A methionine, set in a loop between two helical stretches, lies at the heart of the site where an antibody Fv is modelled on the omega subunit of DNA-directed RNA polymerase from Nitrospinota. All structures and outcomes here are computed predictions, untested by experiment.

The target sequence: MDEILVLEKKALDVVKSRYLLCILVAQRIHQLEKGAQPTIEVKEAEYDSPKSFYELSLREIIEGNMDLEQISA

The starting Fv: VH: EVQLVQSGAEVKKPGASVKVSCKASGYIFKLLQIHWVRQAPGQGLEWIGGIAPATGRTFYRRKFQGRVTMTADTSTSTVYMELSSLRSEDTAVYYCARLGGGGTVLGYWGQGTLVTVSS VL: DVQVTQSPSSLSASVGDRVTITCRSSESITSSNGNSFFSWYLHKPGKAPQLLIYEISNRASGVPDRFSGSGSGTDFTLTISSLQPEDFATYYCQQRRGNRFTFGQGTKVEIK

Predicted complex (target, then binder):
Amino acid sequence: MDEILVLEKKALDVVKSRYLLCILVAQRIHQLEKGAQPTIEVKEAEYDSPKSFYELSLREIIEGNMDLEQISA
Amino acid sequence: EVQLVQSGAEVKKPGASVKVSCKASGYIFKLLQIHWVRQAPGQGLEWIGGIAPATGRTFYRRKFQGRVTMTADTSTSTVYMELSSLRSEDTAVYYCARLGGGGTVLGYWGQGTLVTVSS
Amino acid sequence: DVQVTQSPSSLSASVGDRVTITCRSSESITSSNGNSFFSWYLHKPGKAPQLLIYEISNRASGVPDRFSGSGSGTDFTLTISSLQPEDFATYYCQQRRGNRFTFGQGTKVEIK
Repeated sequence: MDEILVLEKKALDVVKSRYLLCILVAQRIHQLEKGAQPTIEVKEAEYDSPKSFYELSLREIIEGNMDLEQISA
Repeated sequence: EVQLVQSGAEVKKPGASVKVSCKASGYIFKLLQIHWVRQAPGQGLEWIGGIAPATGRTFYRRKFQGRVTMTADTSTSTVYMELSSLRSEDTAVYYCARLGGGGTVLGYWGQGTLVTVSS
Repeated sequence: DVQVTQSPSSLSASVGDRVTITCRSSESITSSNGNSFFSWYLHKPGKAPQLLIYEISNRASGVPDRFSGSGSGTDFTLTISSLQPEDFATYYCQQRRGNRFTFGQGTKVEIK
């Protein structure tokens, strides 16, 4: 739980908007649920649920790997 | 519109250093990595390295490790690449490129900066 | 780390020809820990490189449908179905593994 809050704070610092962060994360979770390949290395097949996709999405934002052209209005 | 605007051409002597800038606009600067690619005369494209502006974390091709330094200035939305101990084979056009425009590959490119190393 | 071998290194062709360029990677893009991506670029003298194909087969915005990509594992192909005058350029494949990129050596497509 503490690790997730740290990730959320770091991702918010990148985006500077809670509204935009929510949109990015929601879109990315949906893409991952549909089978999109993670943009960062994952150590095992441990990311296979909405909760783990949330954490993965935050890490992708922090690493500078979020493709904005895939965000629909 | 996404734009990457690089600093102008440089002429350097062997042993010197060069620092090329890449000013980004049209997107949230911290959100996407910027990478550097060069092309020497008669050669192909060569990846040099990249930087994640949010963290300052850098990724360098082993060939350049120890000679290249990449930095990001978030207040000016600018990335810098510095290459030291220049040799004649470092003569090339240097490009910055941002991820995106098609997944997580290099979709947006700067105009290029010619660096000439000659005595 | 990742090595990418592109062939041919050059070819001559006429307007209207079908052109095929291949790349082979030393590491498969399908890995249990893999976040590897494969793409194609076009580069003309005096201009910045241009993304053509990403994620093996997806055309980037504004890229004509005469360009197509295919492949899997370690073997990848770019096809130009009917070469146009503006397509004479050097083409590069590229594999991204993690945060690192490797370009193929390039294929120069010249007018016959």

Numbering runs sequentially along each chain, without an antibody scheme, and residues lacking a chain label are the target's. Each mutant is built on and compared with the reference, the best design so far, initially the starting Fv.

The light-chain F37Y mutant seems, in the prediction, to bind less strongly than the reference. The phenylalanine rests against Q37 and T39. An added hydroxyl may fit poorly there, but the mutant yields no reliable structure to show how.

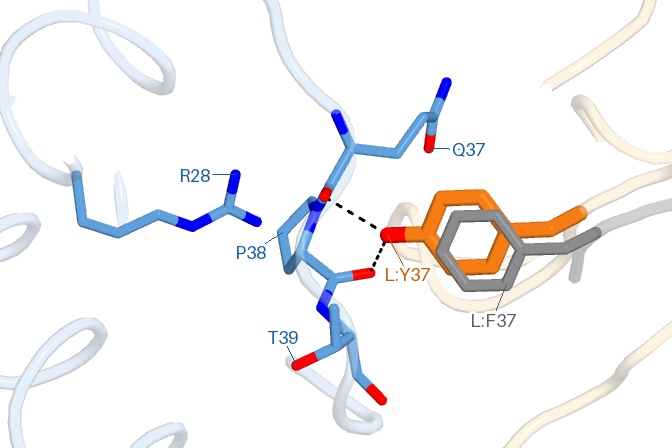
Light-chain F37Y, with the old side chain gray, the new one orange, and target R28, Q37, P38 and T39 blue. These views use one predicted model apiece and draw its polar contacts as dashes; the text goes by what most predictions agree on, which may be fewer bonds.

Introducing heavy-chain K30D+Y108F leaves predicted affinity about unchanged. The lysine pairs with D13 and touches V14, but lies near the like-charged K16; aspartate trades all this for a salt bridge to K16. Phenylalanine loses the tyrosine's hydrogen bond to E69. Gains and losses may cancel, and neither swap is kept.

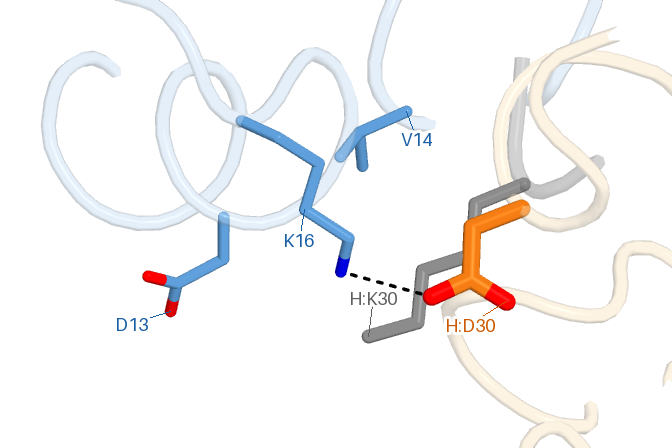
Heavy-chain K30D beside target D13, V14 and K16.

The heavy-chain L99P+G103D mutant's predicted affinity sinks far below the reference. The leucine lies against N65 and the glycine grazes D67, while their replacements cannot be placed reliably. Proline may distort the loop, or aspartate may repel D67.

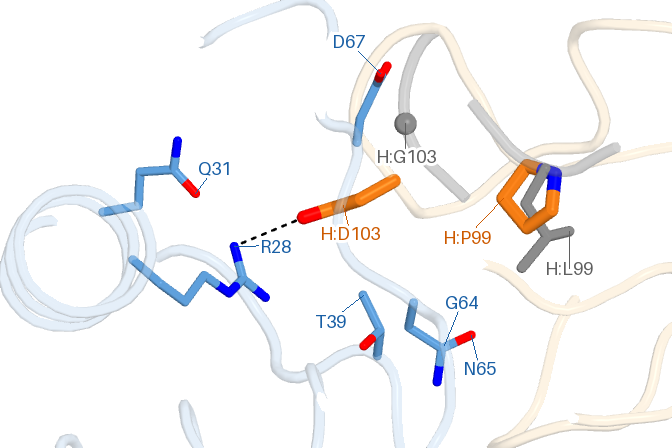
Heavy-chain L99P+G103D near target T39, G64, N65 and D67.

With heavy-chain L32F+G100E in place, modelled binding falls steeply. The leucine contacts M66, the loop methionine, and the glycine skirts D67. No dependable complex emerges, so crowding by the ring and repulsion between acids are both only possibilities.

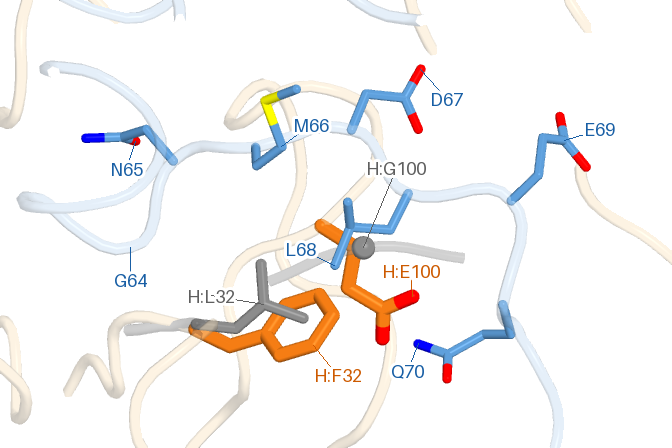
Heavy-chain L32F+G100E along target G64 to Q70.

The light-chain Y54S+R96H mutant is predicted to bind less strongly than the reference. The framework tyrosine only brushes Q70, whereas the arginine hydrogen-bonds to N65. A shorter histidine might not reach, although the new geometry is uncertain and either swap could be responsible.

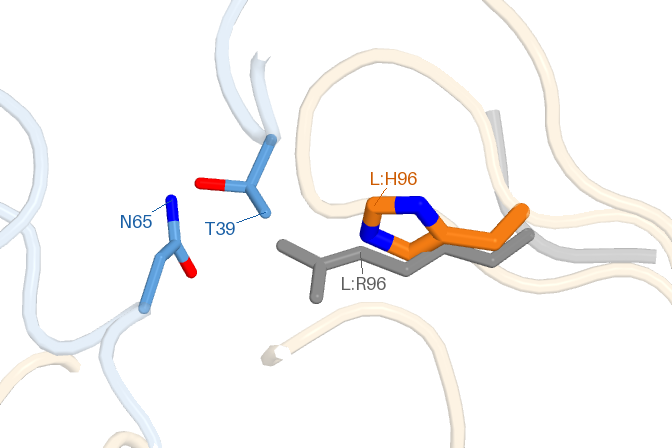
Light-chain R96H with target T39 and N65.

Introducing heavy-chain I28L+Y108H makes little difference to computed affinity. Leucine settles against V15 and L68, where isoleucine made only glancing contacts, and histidine retains a hydrogen bond to E69 without the tyrosine's packing. The reference stands.

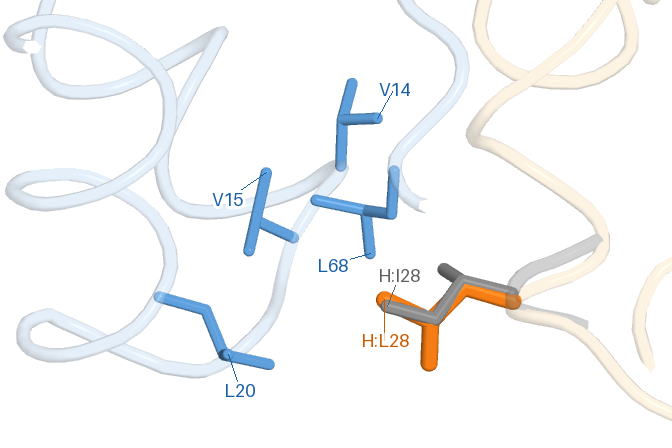
Heavy-chain I28L among target V14, V15, L20 and L68.

The heavy-chain L31D mutant's affinity is expected to drop far below the reference. The leucine covers a hydrophobic patch formed by V14, L24 and L68. The mutant has no trustworthy bound arrangement, plausibly because a carboxylate pays heavily to shed water against nonpolar side chains.

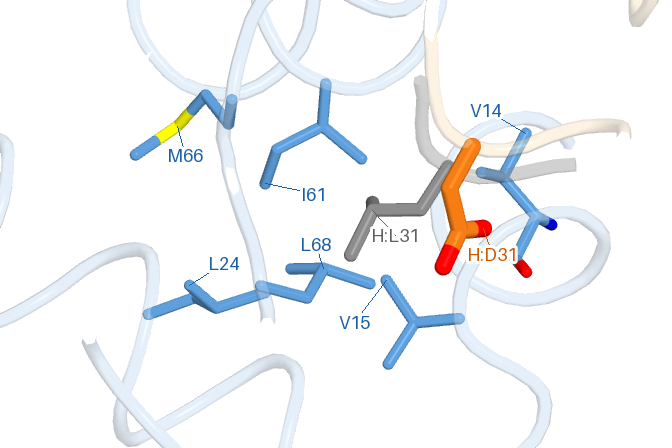
Heavy-chain L31D facing target V14, L24, M66 and L68.

With heavy-chain G101H in place, predicted binding stays level. The glycine hardly meets D67 and E69; the histidine's backbone hydrogen-bonds to D67, and heavy-chain G103 gains a backbone bond with N65. These additions bring no clear benefit, and the swap is set aside.

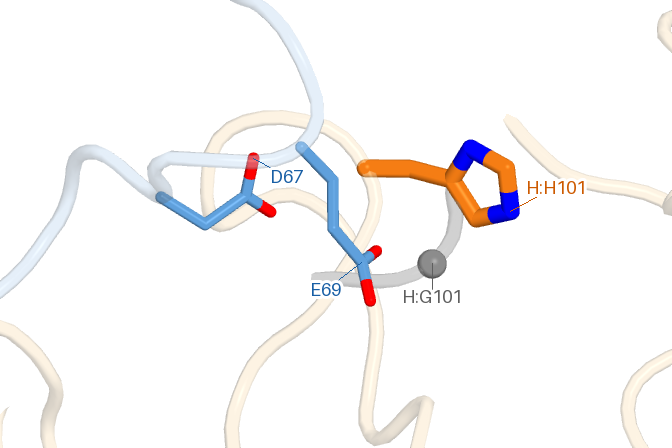
Heavy-chain G101H beside target D67 and E69.

In the model, the heavy-chain Y108I mutant seems to bind about as strongly as the reference, which is retained. Isoleucine gives up the tyrosine's hydrogen bond and packing with E69 and finds no lasting partner, suggesting that this contact contributes little.

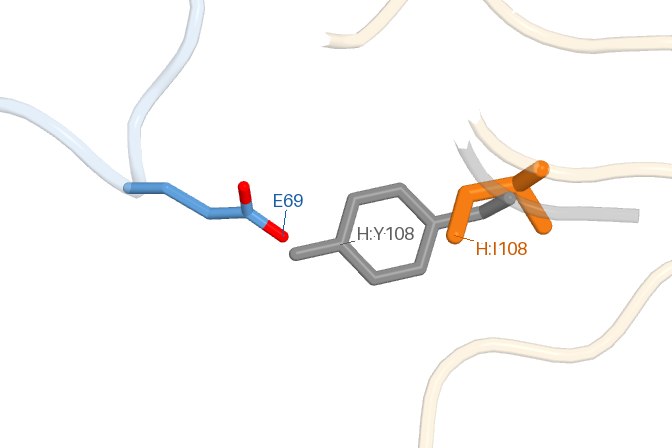
Heavy-chain Y108I with target E69.

Introducing heavy-chain L31V+G101Y lowers predicted affinity. Valine may be too short for the leucine's hydrophobic patch, or tyrosine may sit awkwardly by D67 and E69, although histidine is tolerated there. The mutant's placement is too uncertain to separate these explanations.

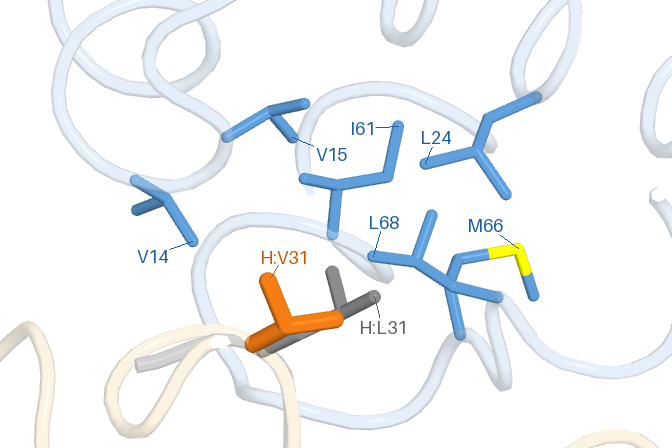
Heavy-chain L31V facing target V14, L24, M66 and L68.

The heavy-chain K30L mutant's predicted affinity rises above the reference. Leucine keeps the contact with V14 while shedding both the salt bridge to D13 and the positive charge near K16. The earlier aspartate also removes that repulsion but loses V14, so the advantage may lie in relieving the charge conflict while preserving packing. This mutant becomes the reference.

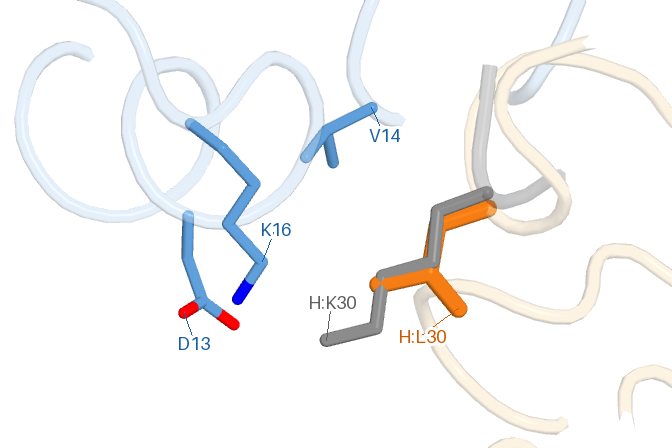
Heavy-chain K30L beside target D13, V14 and K16.

With heavy-chain G100E + light-chain F37W in place, computed binding falls sharply. Tryptophan adds P38 to the phenylalanine's contacts, but light-chain N35 loses its hold on I40 and E41. Glutamate, like the glycine, scarcely reaches D67. Both mutants carrying this glutamate fare very badly, which casts suspicion on an acid near D67 without isolating its effect.

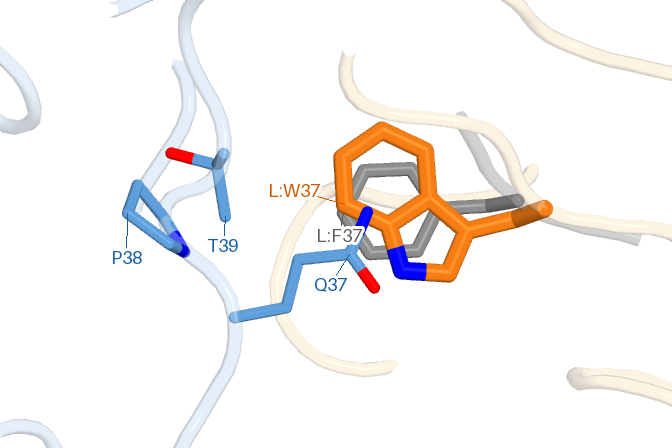
Light-chain F37W against target Q37, P38 and T39.

The heavy-chain T55I + light-chain G34W mutant appears in the model to bind less strongly than the reference. Where the original residues make only faint contact, isoleucine lies against I62 and E63, and tryptophan against P38 and V42. The backbones of heavy-chain G101 and G102 also gain hydrogen bonds to D67. These richer contacts do not explain the decline.

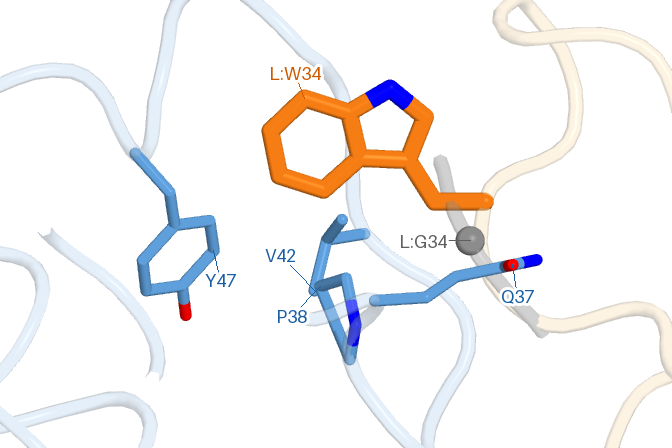
Light-chain G34W near target Q37, P38, V42 and Y47.

Introducing heavy-chain L32N + light-chain S32H increases predicted affinity. Asparagine replaces the leucine's packing along N65, M66 and D67 with a hydrogen bond to the M66 backbone. Histidine grazes V42 where serine grazed E44 and Y47. Meanwhile, heavy-chain Y108 loses its bond to E69, and light-chain N35 its contact with E41. A small amide may suit the target loop's polar backbone, but neither swap is tested alone, and both enter the reference.

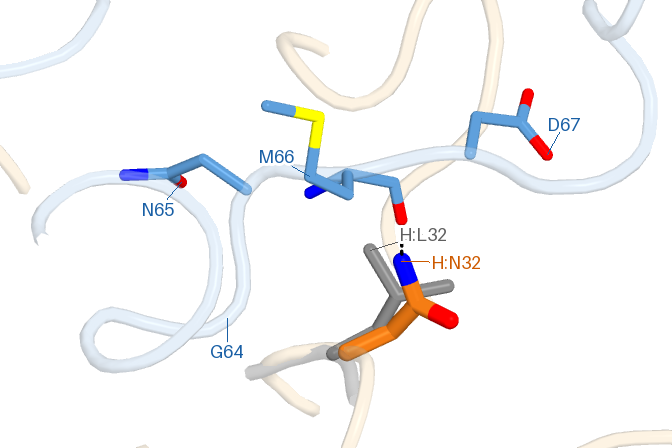
Heavy-chain L32N along target G64, N65, M66 and D67.

On this updated background, the light-chain F37Y mutant's expected affinity again sinks below the reference. Tyrosine preserves the packing with Q37 and T39 and hydrogen-bonds to the backbones of Q37 and P38, but light-chain N35 loses contact with T39. The new bonds may not repay that disturbance and the cost of stripping water from the hydroxyl.

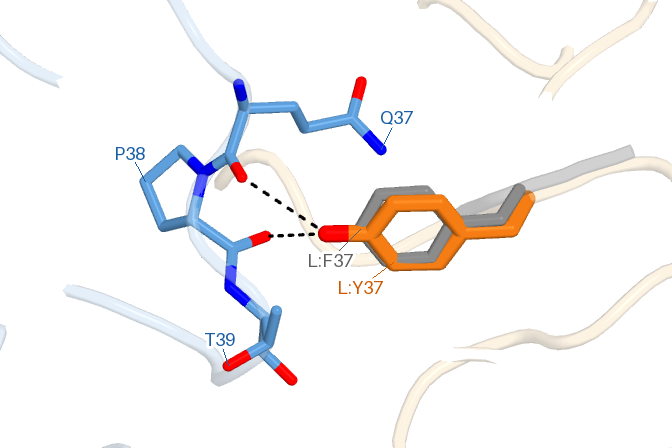
Light-chain F37Y against target Q37, P38 and T39.

With light-chain N35G+S36N in place, predicted binding rises. Glycine exchanges the old side chain's packing against T39 and I40 for backbone hydrogen bonds to Q37 and P38. The new asparagine keeps the serine's backbone bond to Q37, and light-chain N33 gains a main-chain bond with V42. Glycine's flexibility may help the loops pair, though the gain belongs to the swaps together, and both are kept.

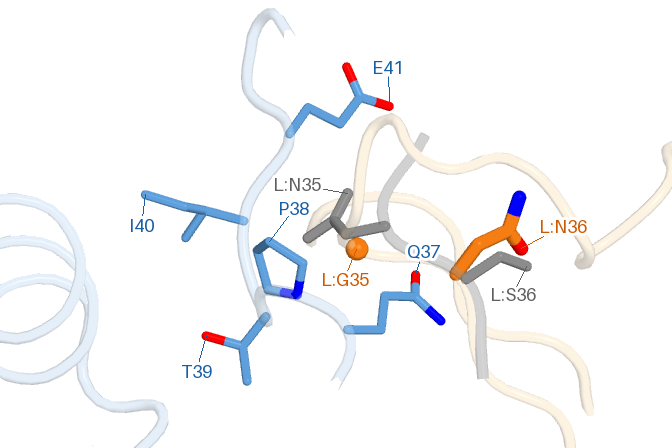
Light-chain N35G+S36N along target Q37 to E41.

The heavy-chain G103Y mutant is predicted to bind less strongly than the reference. Glycine lies lightly against N65, M66 and D67, whereas tyrosine only brushes Q70. Together with the earlier mutant carrying aspartate here, this suggests that the position favors a small, flexible residue.

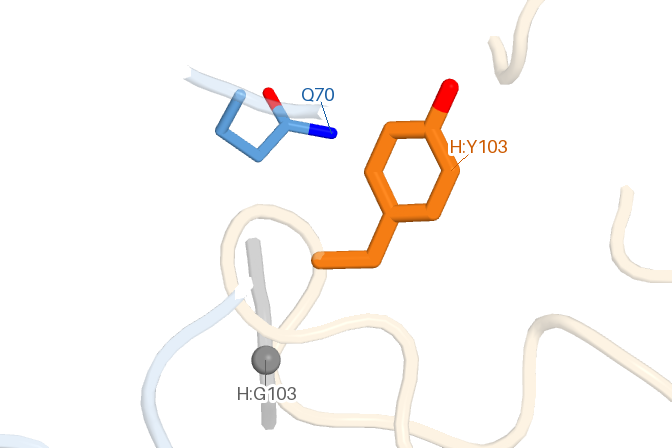
Heavy-chain G103Y near target Q70, with the old binder laid onto the new pose.

The best design overall combines heavy-chain K30L+L32N with light-chain S32H+N35G+S36N. It is predicted to bind far better than the starting Fv, through a confidently modelled interface.

Its sequence: VH: EVQLVQSGAEVKKPGASVKVSCKASGYIFLLNQIHWVRQAPGQGLEWIGGIAPATGRTFYRRKFQGRVTMTADTSTSTVYMELSSLRSEDTAVYYCARLGGGGTVLGYWGQGTLVTVSS VL: DVQVTQSPSSLSASVGDRVTITCRSSESITSHNGGNFFSWYLHKPGKAPQLLIYEISNRASGVPDRFSGSGSGTDFTLTISSLQPEDFATYYCQQRRGNRFTFGQGTKVEIK

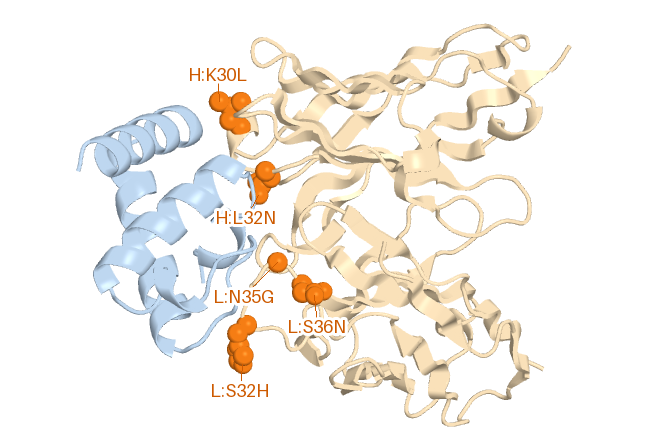
The whole final complex, with the target pale blue, the binder pale orange, and side chains that differ from the start as orange spheres.

Against this target, the predictions favor nonpolar side chains on the hydrophobic patch: heavy-chain L31 against V14, M66 and L68, heavy-chain I28 against V15, and an uncharged heavy-chain L30 against V14. Around the methionine's loop, the favored design is largely polar. Heavy-chain N32 and Q33 hydrogen-bond to the target backbone, heavy-chain R57 pairs with E63, heavy-chain R98 pairs with D67 and E69, and light-chain R96 bonds to N65, which heavy-chain L99 also contacts. Along Q37 to V42, the predictions favor backbone pairing through light-chain N33, G35 and N36, with phenylalanine retained at light-chain position 37.

They disfavor an acid at heavy-chain position 31, tyrosine at light-chain position 37 or heavy-chain position 103 and, less certainly, acids near D67. Heavy-chain position 108 tolerates several side chains, and added contacts alone are no assurance of better predicted binding.